The target is the divalent-cation tolerance protein CutA, from Archaea.

Target sequence: MASILVVTTTLPIEWTTEQIMKLKTKLISQQLAACVQSDKINSTYLWEGEIVSEDEWRLTIKTTKNHQDSLISALVENHPYDVPQIIHRLEETSSEYFNWVKQQVGN

Starting nanobody, numbered sequentially along the chain: QVQLQESGGGLVQPGGSLRLSCTASESLSDKSILGWYRQISGKERELVARINAVIDDADYSDSVKGRFTITRDNTKNTVYLQMNSLKRGDTAVYYCNAIGWKFGKANEIWGQGTQVTVSS

Modelled complex:
Amino acid sequence: MASILVVTTTLPIEWTTEQIMKLKTKLISQQLAACVQSDKINSTYLWEGEIVSEDEWRLTIKTTKNHQDSLISALVENHPYDVPQIIHRLEETSSEYFNWVKQQVGN
Amino acid sequence: QVQLQESGGGLVQPGGSLRLSCTASESLSDKSILGWYRQISGKERELVARINAVIDDADYSDSVKGRFTITRDNTKNTVYLQMNSLKRGDTAVYYCNAIGWKFGKANEIWGQGTQVTVSS
């Protein structure tokens, strides 16, 4: 078993599918990520005393630990929120998948 | 509260040009989406153009592509809509819009609107 870095963030639903695709493509072309998955989610939270429920885009990004800081910097730079949710974790996977991820990001 | 003020509307002949301006009362984050919407009499407000500088993207409705251009000048807190090759169907009230996010919560601001009339 080997470990990859998985990073998640959310983006406003007001971004179009094309704008989401543009960000995903940027992360891949800059070799910051091997794979970027997106899906629509519903987020519920307390805001200024009221329960708010709204849709968002979620990105799930596969990369290596060596690219953690550069990937997070790129996400902050390309993120419309003042304090974006950017969460990362190490996940175990097969050696074959780890090697593929490593090849995509150049280490 | 940030306020948006449109200007530059007026009467113009078909085929003519106008440049709309929208000035914010305070500096707007370059992370905000800025845009122009219009309301043609008897219809719902519709997107005309919007600019998302975060991802270097401008989005236009099909009816204005190739004729209208949105730009922003952060030093003047202003977004512009250059309208070329105007048609009678472009007659509408044009509204400036800004949307930003604080911890993911959307904050949307509208201007009061400026009338554009395309008539011979």
């Amino acid at each position: 078993m080997a470990s990859i870095l998985v990073v998640t963030t959310t983006l406003p639903i007001e971004w179009t599918t094309e704008q989401i695709m543009k960000l995903k493509t940027k992360l891949i072309s800059q070799q910051l990520a091997a794979c970027v998955q997106s899906d629509k989610i519903n987020s519920t939270y307390l805001w200024e005393g009221e329960i708010v429920s709204e849709d968002e885009w979620r990105l799930t990004i596969k990369t290596t630990k060596n690219h953690q800081d550069s990937l997070i910097s790129a996400l902050v730079e390309n993120h419309p929120y003042d304090v974006p949710q950017i969460i990362h974790r190490l996940e175990e996977t097969s050696s074959e998948y780890f090697n593929w991820v490593k090849q995509q990001v150049g280490n | 509260q940030v306020q948006l003020q449109e200007s530059g509307g007026g009467l113009v002949q078909p085929g003519g040009s106008l440049r709309l301006s929208c000035t914010a009362s305070e500096s707007l984050s370059d992370k905000s989406i800025l845009g122009w919407y219009r309301q043609i009499s008897g219809k719902e407000r519709e997107l005309v153009a919007r600019i998302n500088a975060v991802i270097d993207d401008a989005d236009y409705s099909d009816s204005v592509k190739g004729r209208f251009t949105i730009t922003r000048d952060n030093t003047k807190n202003t977004v512009y809509l250059q309208m070329n090759s105007l048609k009678r169907g472009d007659t509408a009230v044009y509204y400036c819009n800004a949307i930003g996010w604080k911890f993911g919560k959307a904050n949307e601001i509208w201007g009061q609107g400026t009338q554009v009339t395309v008539s011979s």

All structures and changes in binding described here are computed predictions, and none has been measured.

## Mutant 1: D56->N

What happens when D56->N removes a negative charge from the binder's CDR2?

Prediction: Computed binding is essentially unchanged, so the starting design remains the incumbent, the best design so far and the base for the next mutation.

The backbone of binder D56 forms a hydrogen bond with K22, in a helix of the target. N56 makes no lasting contact with the target. Since the ranking holds, neither that bond nor the charge here seems to contribute much.

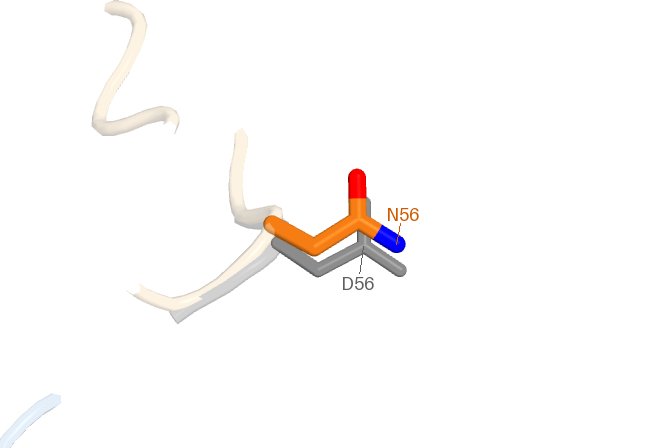
D56->N in close-up, with the old side chain gray and the new one orange; target residues would be blue, but none is near enough to draw. In every panel, a dashed line is a polar contact in that particular model; a bond that most other predictions lack is treated as absent in the text.

## Mutant 2: N52->K

How does the binder respond to N52->K, which puts a long, positively charged side chain in CDR2?

Prediction: The mutant ranks far lower, and the incumbent stays.

Binder N52 rests against the target's W15. With lysine there, the complex cannot be modelled reliably, so there are no new contacts to compare. A compact, neutral amide may fit beside the tryptophan ring where a longer, charged chain does not.

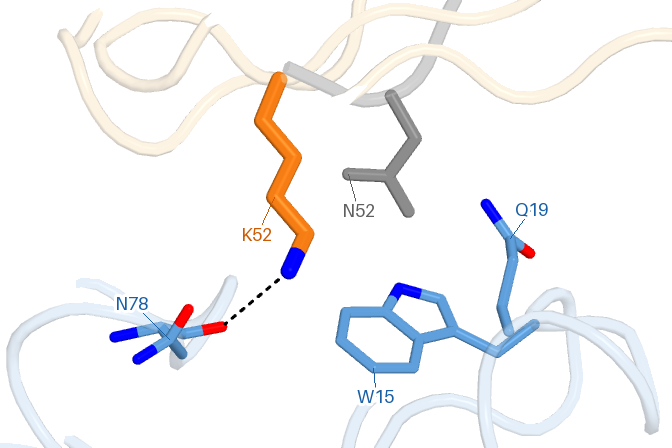
N52->K, shown with the target's W15, Q19 and N78.

## Mutant 3: G104->S and K105->R

What comes of changing neighbouring CDR3 residues together, with G104->S and K105->R?

Prediction: Computed binding goes up sharply. This mutant becomes the incumbent, and both mutations are carried forward.

Binder G104 only grazes the target's Y45, E54 and Y81. Serine adds a hydroxyl group, makes hydrogen bonds to Y45 and E54, and sits against Y81. Binder K105 lies on the target's W47 and V52. Arginine keeps those contacts, reaches Y45 as well, and forms a salt bridge with target E54. Elsewhere, binder I99 loses its hold on target E14.

The target's strands here combine aromatic rings with an acidic side chain. That plausibly suits arginine, whose flat, charged tip can both lie along a ring and pair with a carboxylate. Because the mutations arrive together, the gain cannot be assigned to either alone.

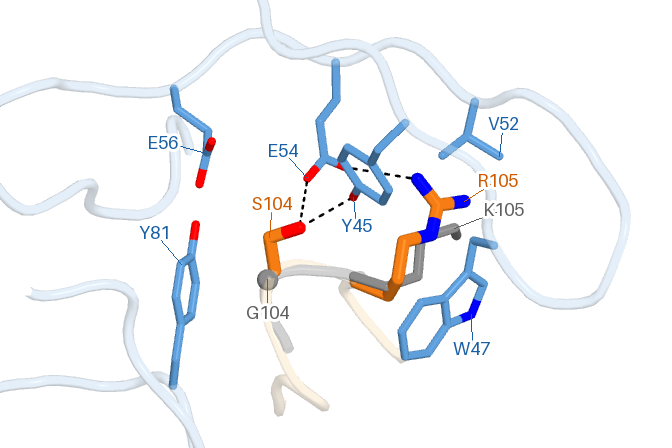
G104->S and K105->R among the target's Y45, W47, V52, E54, E56 and Y81.

## Mutant 4: I99->K

Does it matter if I99->K swaps a hydrophobic CDR3 residue for a charged one?

Prediction: Predicted affinity is much lower, and the mutation is dropped.

In the incumbent, binder I99 only brushes the target's E14. A lysine might be expected to pair with that glutamate, but the mutant yields no trustworthy bound structure. So faint a contact does not explain the loss. Isoleucine may instead help support the shape of CDR3.

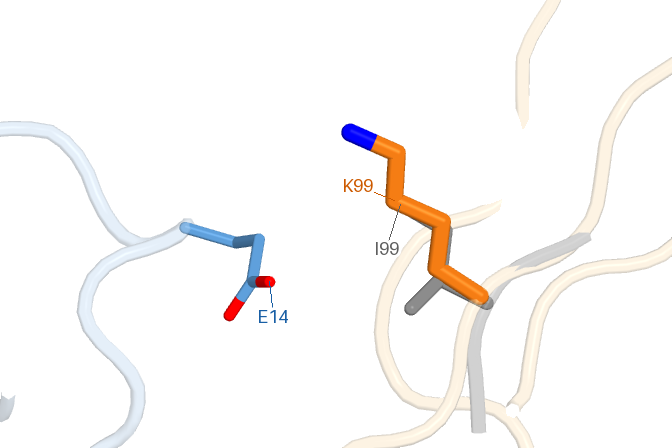
I99->K beside the target's E14, with the mutant overlaid on the incumbent's pose.

## Mutant 5: R105->L

What if R105->L makes this CDR3 position purely hydrophobic?

Prediction: Computed binding goes down steeply, so arginine stays.

Leucine still covers the target's W47 and V52, but it gives up the arginine's contact with Y45 and the salt bridge to target E54. Other parts of the interface shift too. Binder V54 gains contact with target P80 and binder F103 with target Y45, while binder D56 loses its backbone bond to target K22 and binder D57 lets go of target Q19.

This mutant isolates position 105 and shows that its side chain matters to the prediction. Hydrophobic contact alone appears insufficient, probably because the site also rewards reach and positive charge.

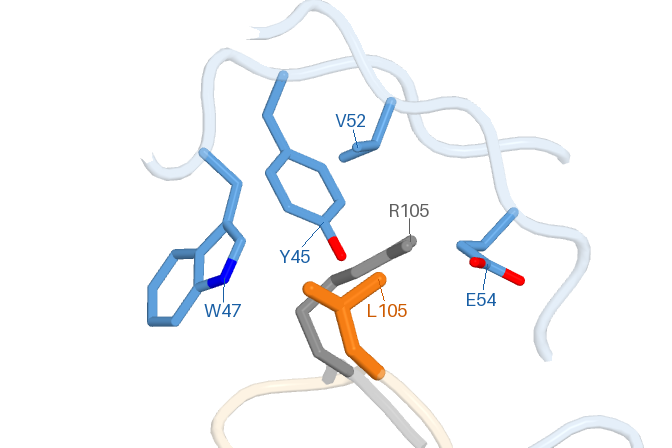
R105->L with the target's Y45, W47, V52 and E54.

## Mutant 6: S104->T

How much difference does the extra methyl group of S104->T make in CDR3?

Prediction: The mutant ranks lower, and the incumbent keeps its serine.

Threonine preserves the hydrogen bond to the target's Y45 and the contact with Y81, but not the hydrogen bond to target E54. That loss need not be the cause. Threonine branches right next to the backbone, which could crowd the site or strain the loop.

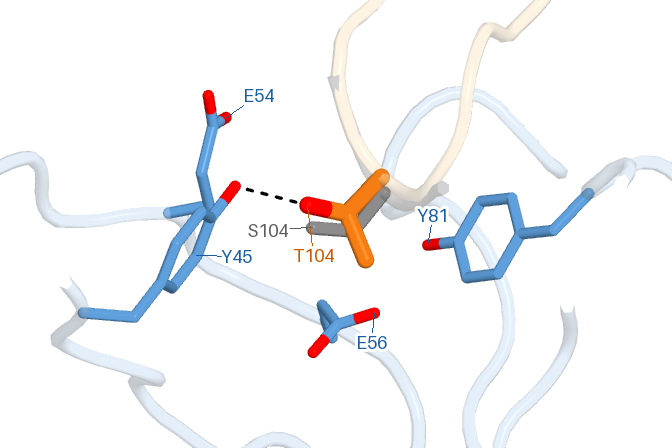
S104->T near the target's Y45, E54, E56 and Y81.

## Mutant 7: F103->T

What follows when F103->T replaces an aromatic ring in CDR3 with a small polar group?

Prediction: Predicted affinity is far lower, and the mutation is not kept.

Binder F103 spans the target's W47 and V83, while its backbone hydrogen-bonds to target D82. Threonine retains the backbone bond and touches W47, but no longer reaches V83. Binder D56 also loses its backbone bond to target K22. The likely lesson is that this nonpolar patch prefers a broad hydrophobic side chain, which a backbone bond cannot replace.

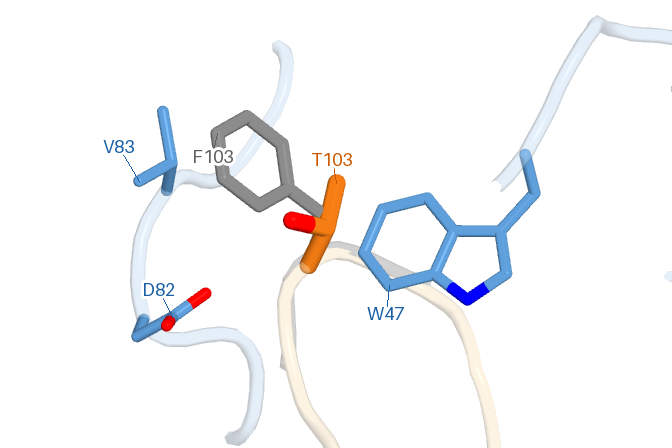
F103->T against the target's W47, D82 and V83.

## Mutant 8: V54->N and S104->D

Where does the binder land with V54->N in CDR2 and S104->D in CDR3?

Prediction: Computed binding goes down, and neither mutation is carried forward.

Binder N54 keeps valine's contacts with the target's W15 and N78 and adds P80. Binder D104 still hydrogen-bonds to target Y45 and lies against Y45 and Y81. However, it loses the bond to target E54 and brings its negative charge up against target E56. Binder K31, in CDR1, also stops resting on target H79.

Repulsion between the acidic groups is a reasonable suspect. A polar amide may also suit W15 less well than valine does, and this mutant cannot separate the effects.

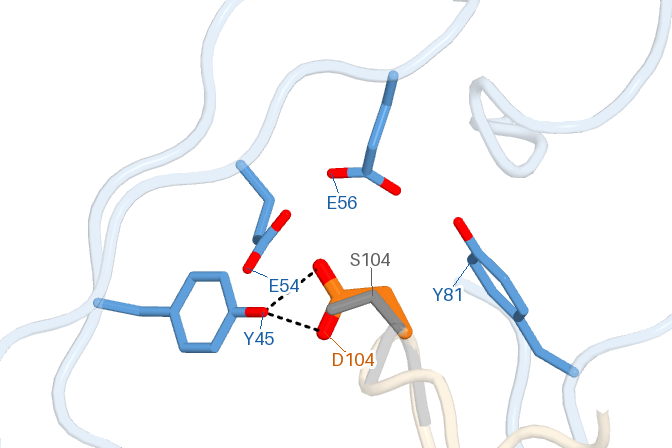
S104->D with the target's Y45, E54, E56 and Y81.

## Mutant 9: R105->P

What is the effect of introducing a proline into CDR3 with R105->P?

Prediction: It ranks far below the incumbent, which is unchanged.

No dependable binding arrangement emerges. Proline has neither the length to stretch across the target's Y45, W47 and V52 as arginine does, nor the charge to pair with target E54. Its ring also restricts the backbone, so it may disturb the loop as well.

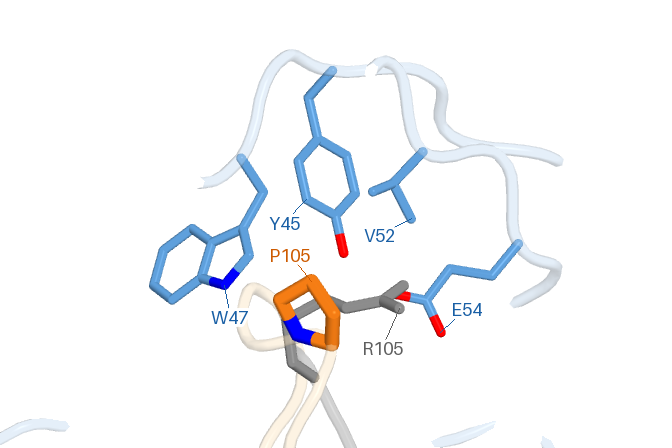
R105->P shown with the target's Y45, W47, V52 and E54.

## Mutant 10: A53->L and R105->P

What happens when A53->L in CDR2 accompanies R105->P?

Prediction: Computed binding again goes down a long way, and the pair is set aside.

Binder A53 has no steady contact with the target, whereas binder R105 has its aromatic contacts and salt bridge to lose. The mutant's position on the target is too uncertain to interpret. R105->P alone already causes a large drop, so this result says little about the leucine.

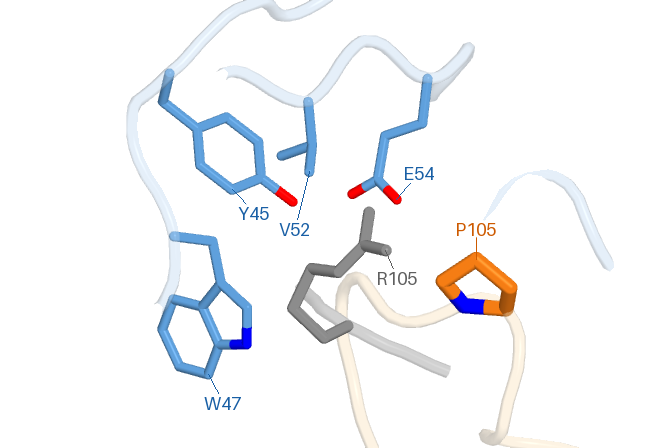
R105->P near the target's Y45, W47, V52 and E54, with the mutant overlaid on the incumbent's pose.

## Mutant 11: N52->D and S104->V

How does the design fare with N52->D in CDR2 and S104->V in CDR3?

Prediction: Predicted affinity is much lower, leaving the incumbent in place.

There is no reliable model of this complex. Aspartate puts a charge where binder N52 meets the target's W15. Valine removes the hydroxyl that binder S104 offers to the target's Y45 and E54, and it branches as threonine does. Either mutation could be responsible, or both.

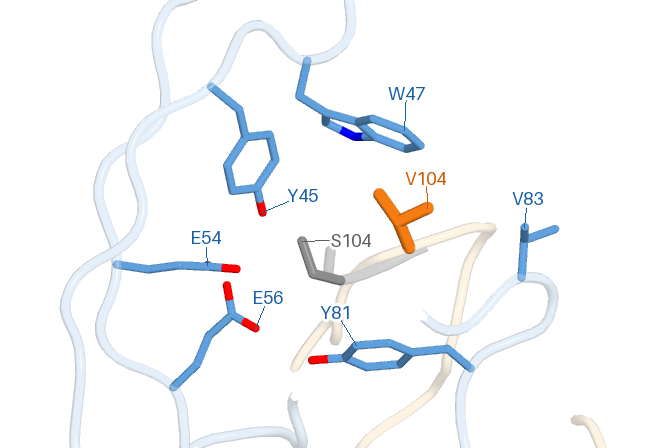
S104->V surrounded by the target's Y45, W47, E54, E56, Y81 and V83.

## Mutant 12: A53->L

What does A53->L do in CDR2 on its own?

Prediction: The mutant ranks higher and becomes the incumbent, adding L53 to S104 and R105.

Like alanine, leucine makes no persistent contact with the target. The changes appear on either side of it: binder N52 gains a hydrogen bond to target Q19, and binder V54 gains contact with target P80. Meanwhile binder S104 loses its hydrogen bond to target E54, so that bond is evidently dispensable.

The larger side chain may help indirectly, by settling CDR2 into a shape that presents its neighbours better. In mutant 10, any such benefit was presumably masked by the proline.

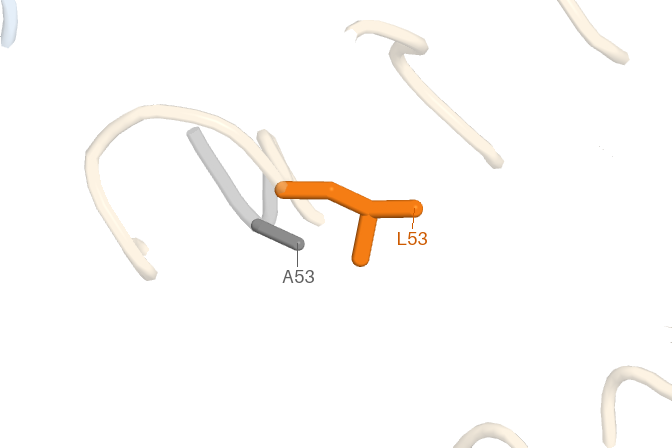
A53->L in close-up, with no target residue near enough to draw.

## Mutant 13: S104->K

What changes when S104->K gives this CDR3 position a long, basic side chain?

Prediction: Computed binding stays about level, and the incumbent retains serine.

Lysine gives up the hydrogen bond to the target's Y45, but lies along Y45, E56 and Y81 and forms a salt bridge with target E56. Binder F103 loses contact with target V83. The gains and losses appear to cancel. The position can evidently hold a long side chain, so size alone is unlikely to explain the threonine result.

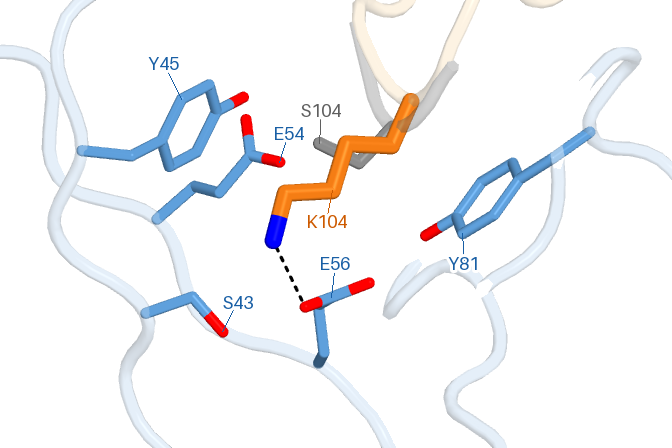
S104->K with the target's S43, Y45, E54, E56 and Y81.

## Mutant 14: S104->P

And what if S104->P places a ring in the backbone at the same spot?

Prediction: Predicted affinity is far lower, so the mutation is discarded.

Proline hydrogen-bonds to the target's Y45 through its backbone and sits against Y45 and W47, losing serine's contact with Y81. Binder R105 gains a hydrogen bond to target Y45, but binder F103 comes away from target W47. The rigid residue seems to rearrange the loop, and the new contacts apparently do not make up for displacing the phenylalanine.

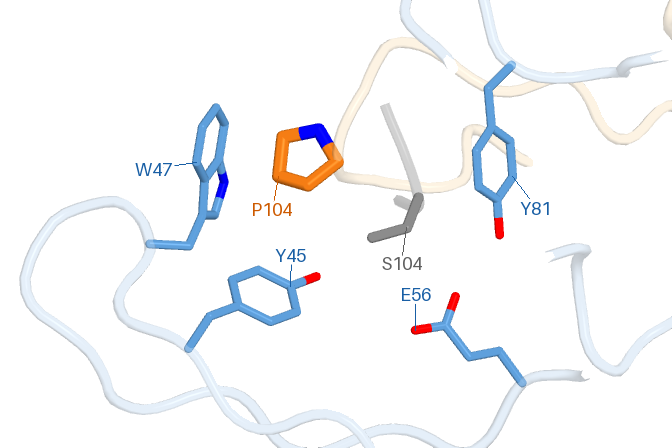
S104->P beside the target's Y45, W47, E56 and Y81.

## Mutant 15: F103->V

How does F103->V compare, keeping this CDR3 residue hydrophobic but making it smaller?

Prediction: The mutant ranks lower, and phenylalanine stays.

Valine keeps the contacts with the target's W47 and V83 and the backbone bond to D82. Farther away, binder K31 loses a hydrogen bond to the backbone of target V76. The local contacts do not explain the drop, though valine presumably covers less surface than an aromatic ring. Its penalty is milder than threonine's, which fits a preference for both bulk and nonpolar character.

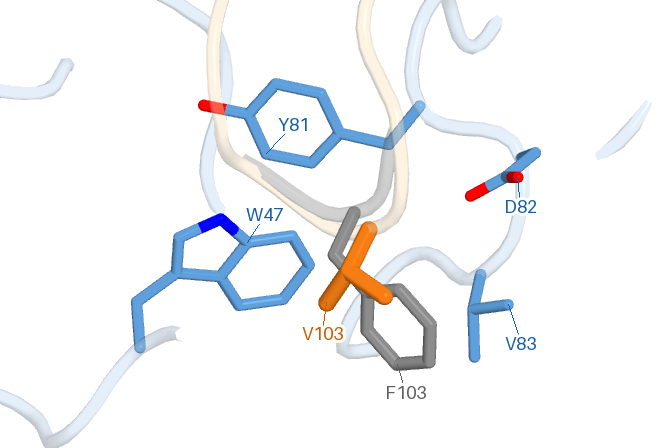
F103->V with the target's W47, Y81, D82 and V83.

## Mutant 16: R50->K and R105->S

What results from replacing arginines in both CDR2 and CDR3, with R50->K and R105->S?

Prediction: Computed binding goes down heavily, and the incumbent stands.

Binder R50 hydrogen-bonds to the backbone of target E14, and lysine keeps its charge but has a different reach and geometry. Serine at binder position 105 is too short to reproduce arginine's contacts and cannot form a salt bridge with target E54. The complex cannot be placed with confidence. The drop agrees with the other replacements of R105, but the share due to R50->K is unknown.

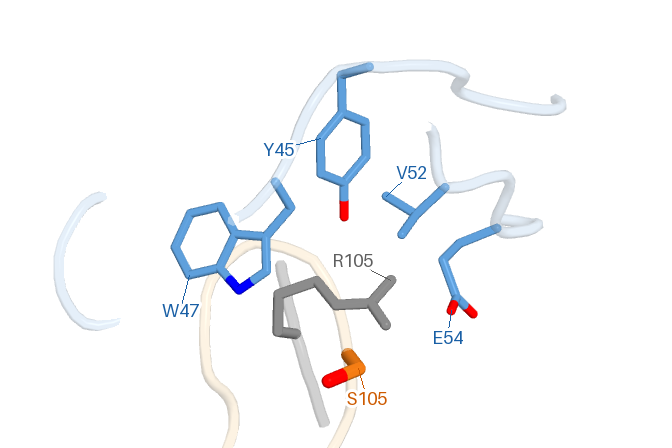
R105->S near the target's Y45, W47, V52 and E54, with the mutant overlaid on the incumbent's pose.

## What the predictions favor

The best design overall is mutant 12, carrying A53->L, G104->S and K105->R. It ranks far higher than the start, and its interface is modelled with confidence.

Final sequence: QVQLQESGGGLVQPGGSLRLSCTASESLSDKSILGWYRQISGKERELVARINLVIDDADYSDSVKGRFTITRDNTKNTVYLQMNSLKRGDTAVYYCNAIGWKFSRANEIWGQGTQVTVSS

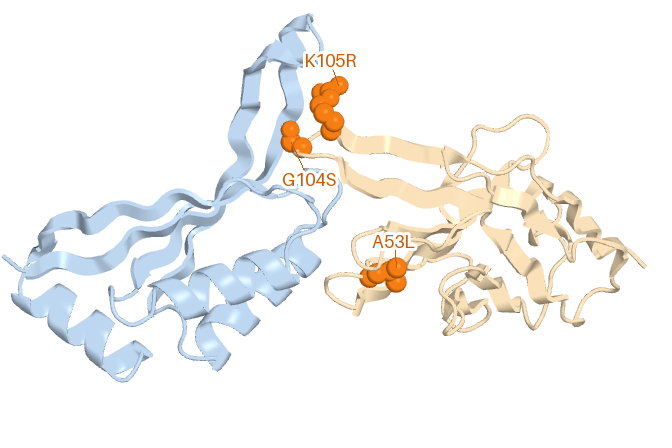
The final complex, with the target pale blue, the binder pale orange and the side chains that differ from the start as orange spheres.

In CDR3, the predictions favor arginine at 105, lying across the target's Y45, W47 and V52 and pairing with its E54. They favor a large aromatic residue at 103, over the target's W47 and V83. At 104, serine suits the target's Y45 and Y81, and lysine does about as well while reaching target E56. Isoleucine is preferred to lysine at 99, despite its minimal contact.

In CDR2, the favored residues are a compact, neutral asparagine at 52, beside the target's W15 and Q19, and leucine at 53, which seems to act indirectly. Position 56 accepts either aspartate or asparagine.

Other binder residues carry the modelled interface without having been tested individually. W101 nestles among the target's P12, E14, P80 and Y81. V54 and I55 provide hydrophobic cover for target W15, and D57 pairs with target K22. K31 bonds to the target backbone at V76 and H79, and R50 does so at E14.

The predictions argue against proline at binder positions 104 and 105, a shorter, uncharged residue at 105, a smaller residue at 103, lysine at 52 or 99, and threonine at 104. Aspartate at 52 and valine or aspartate at 104 also look unfavorable, although they appear only alongside other mutations.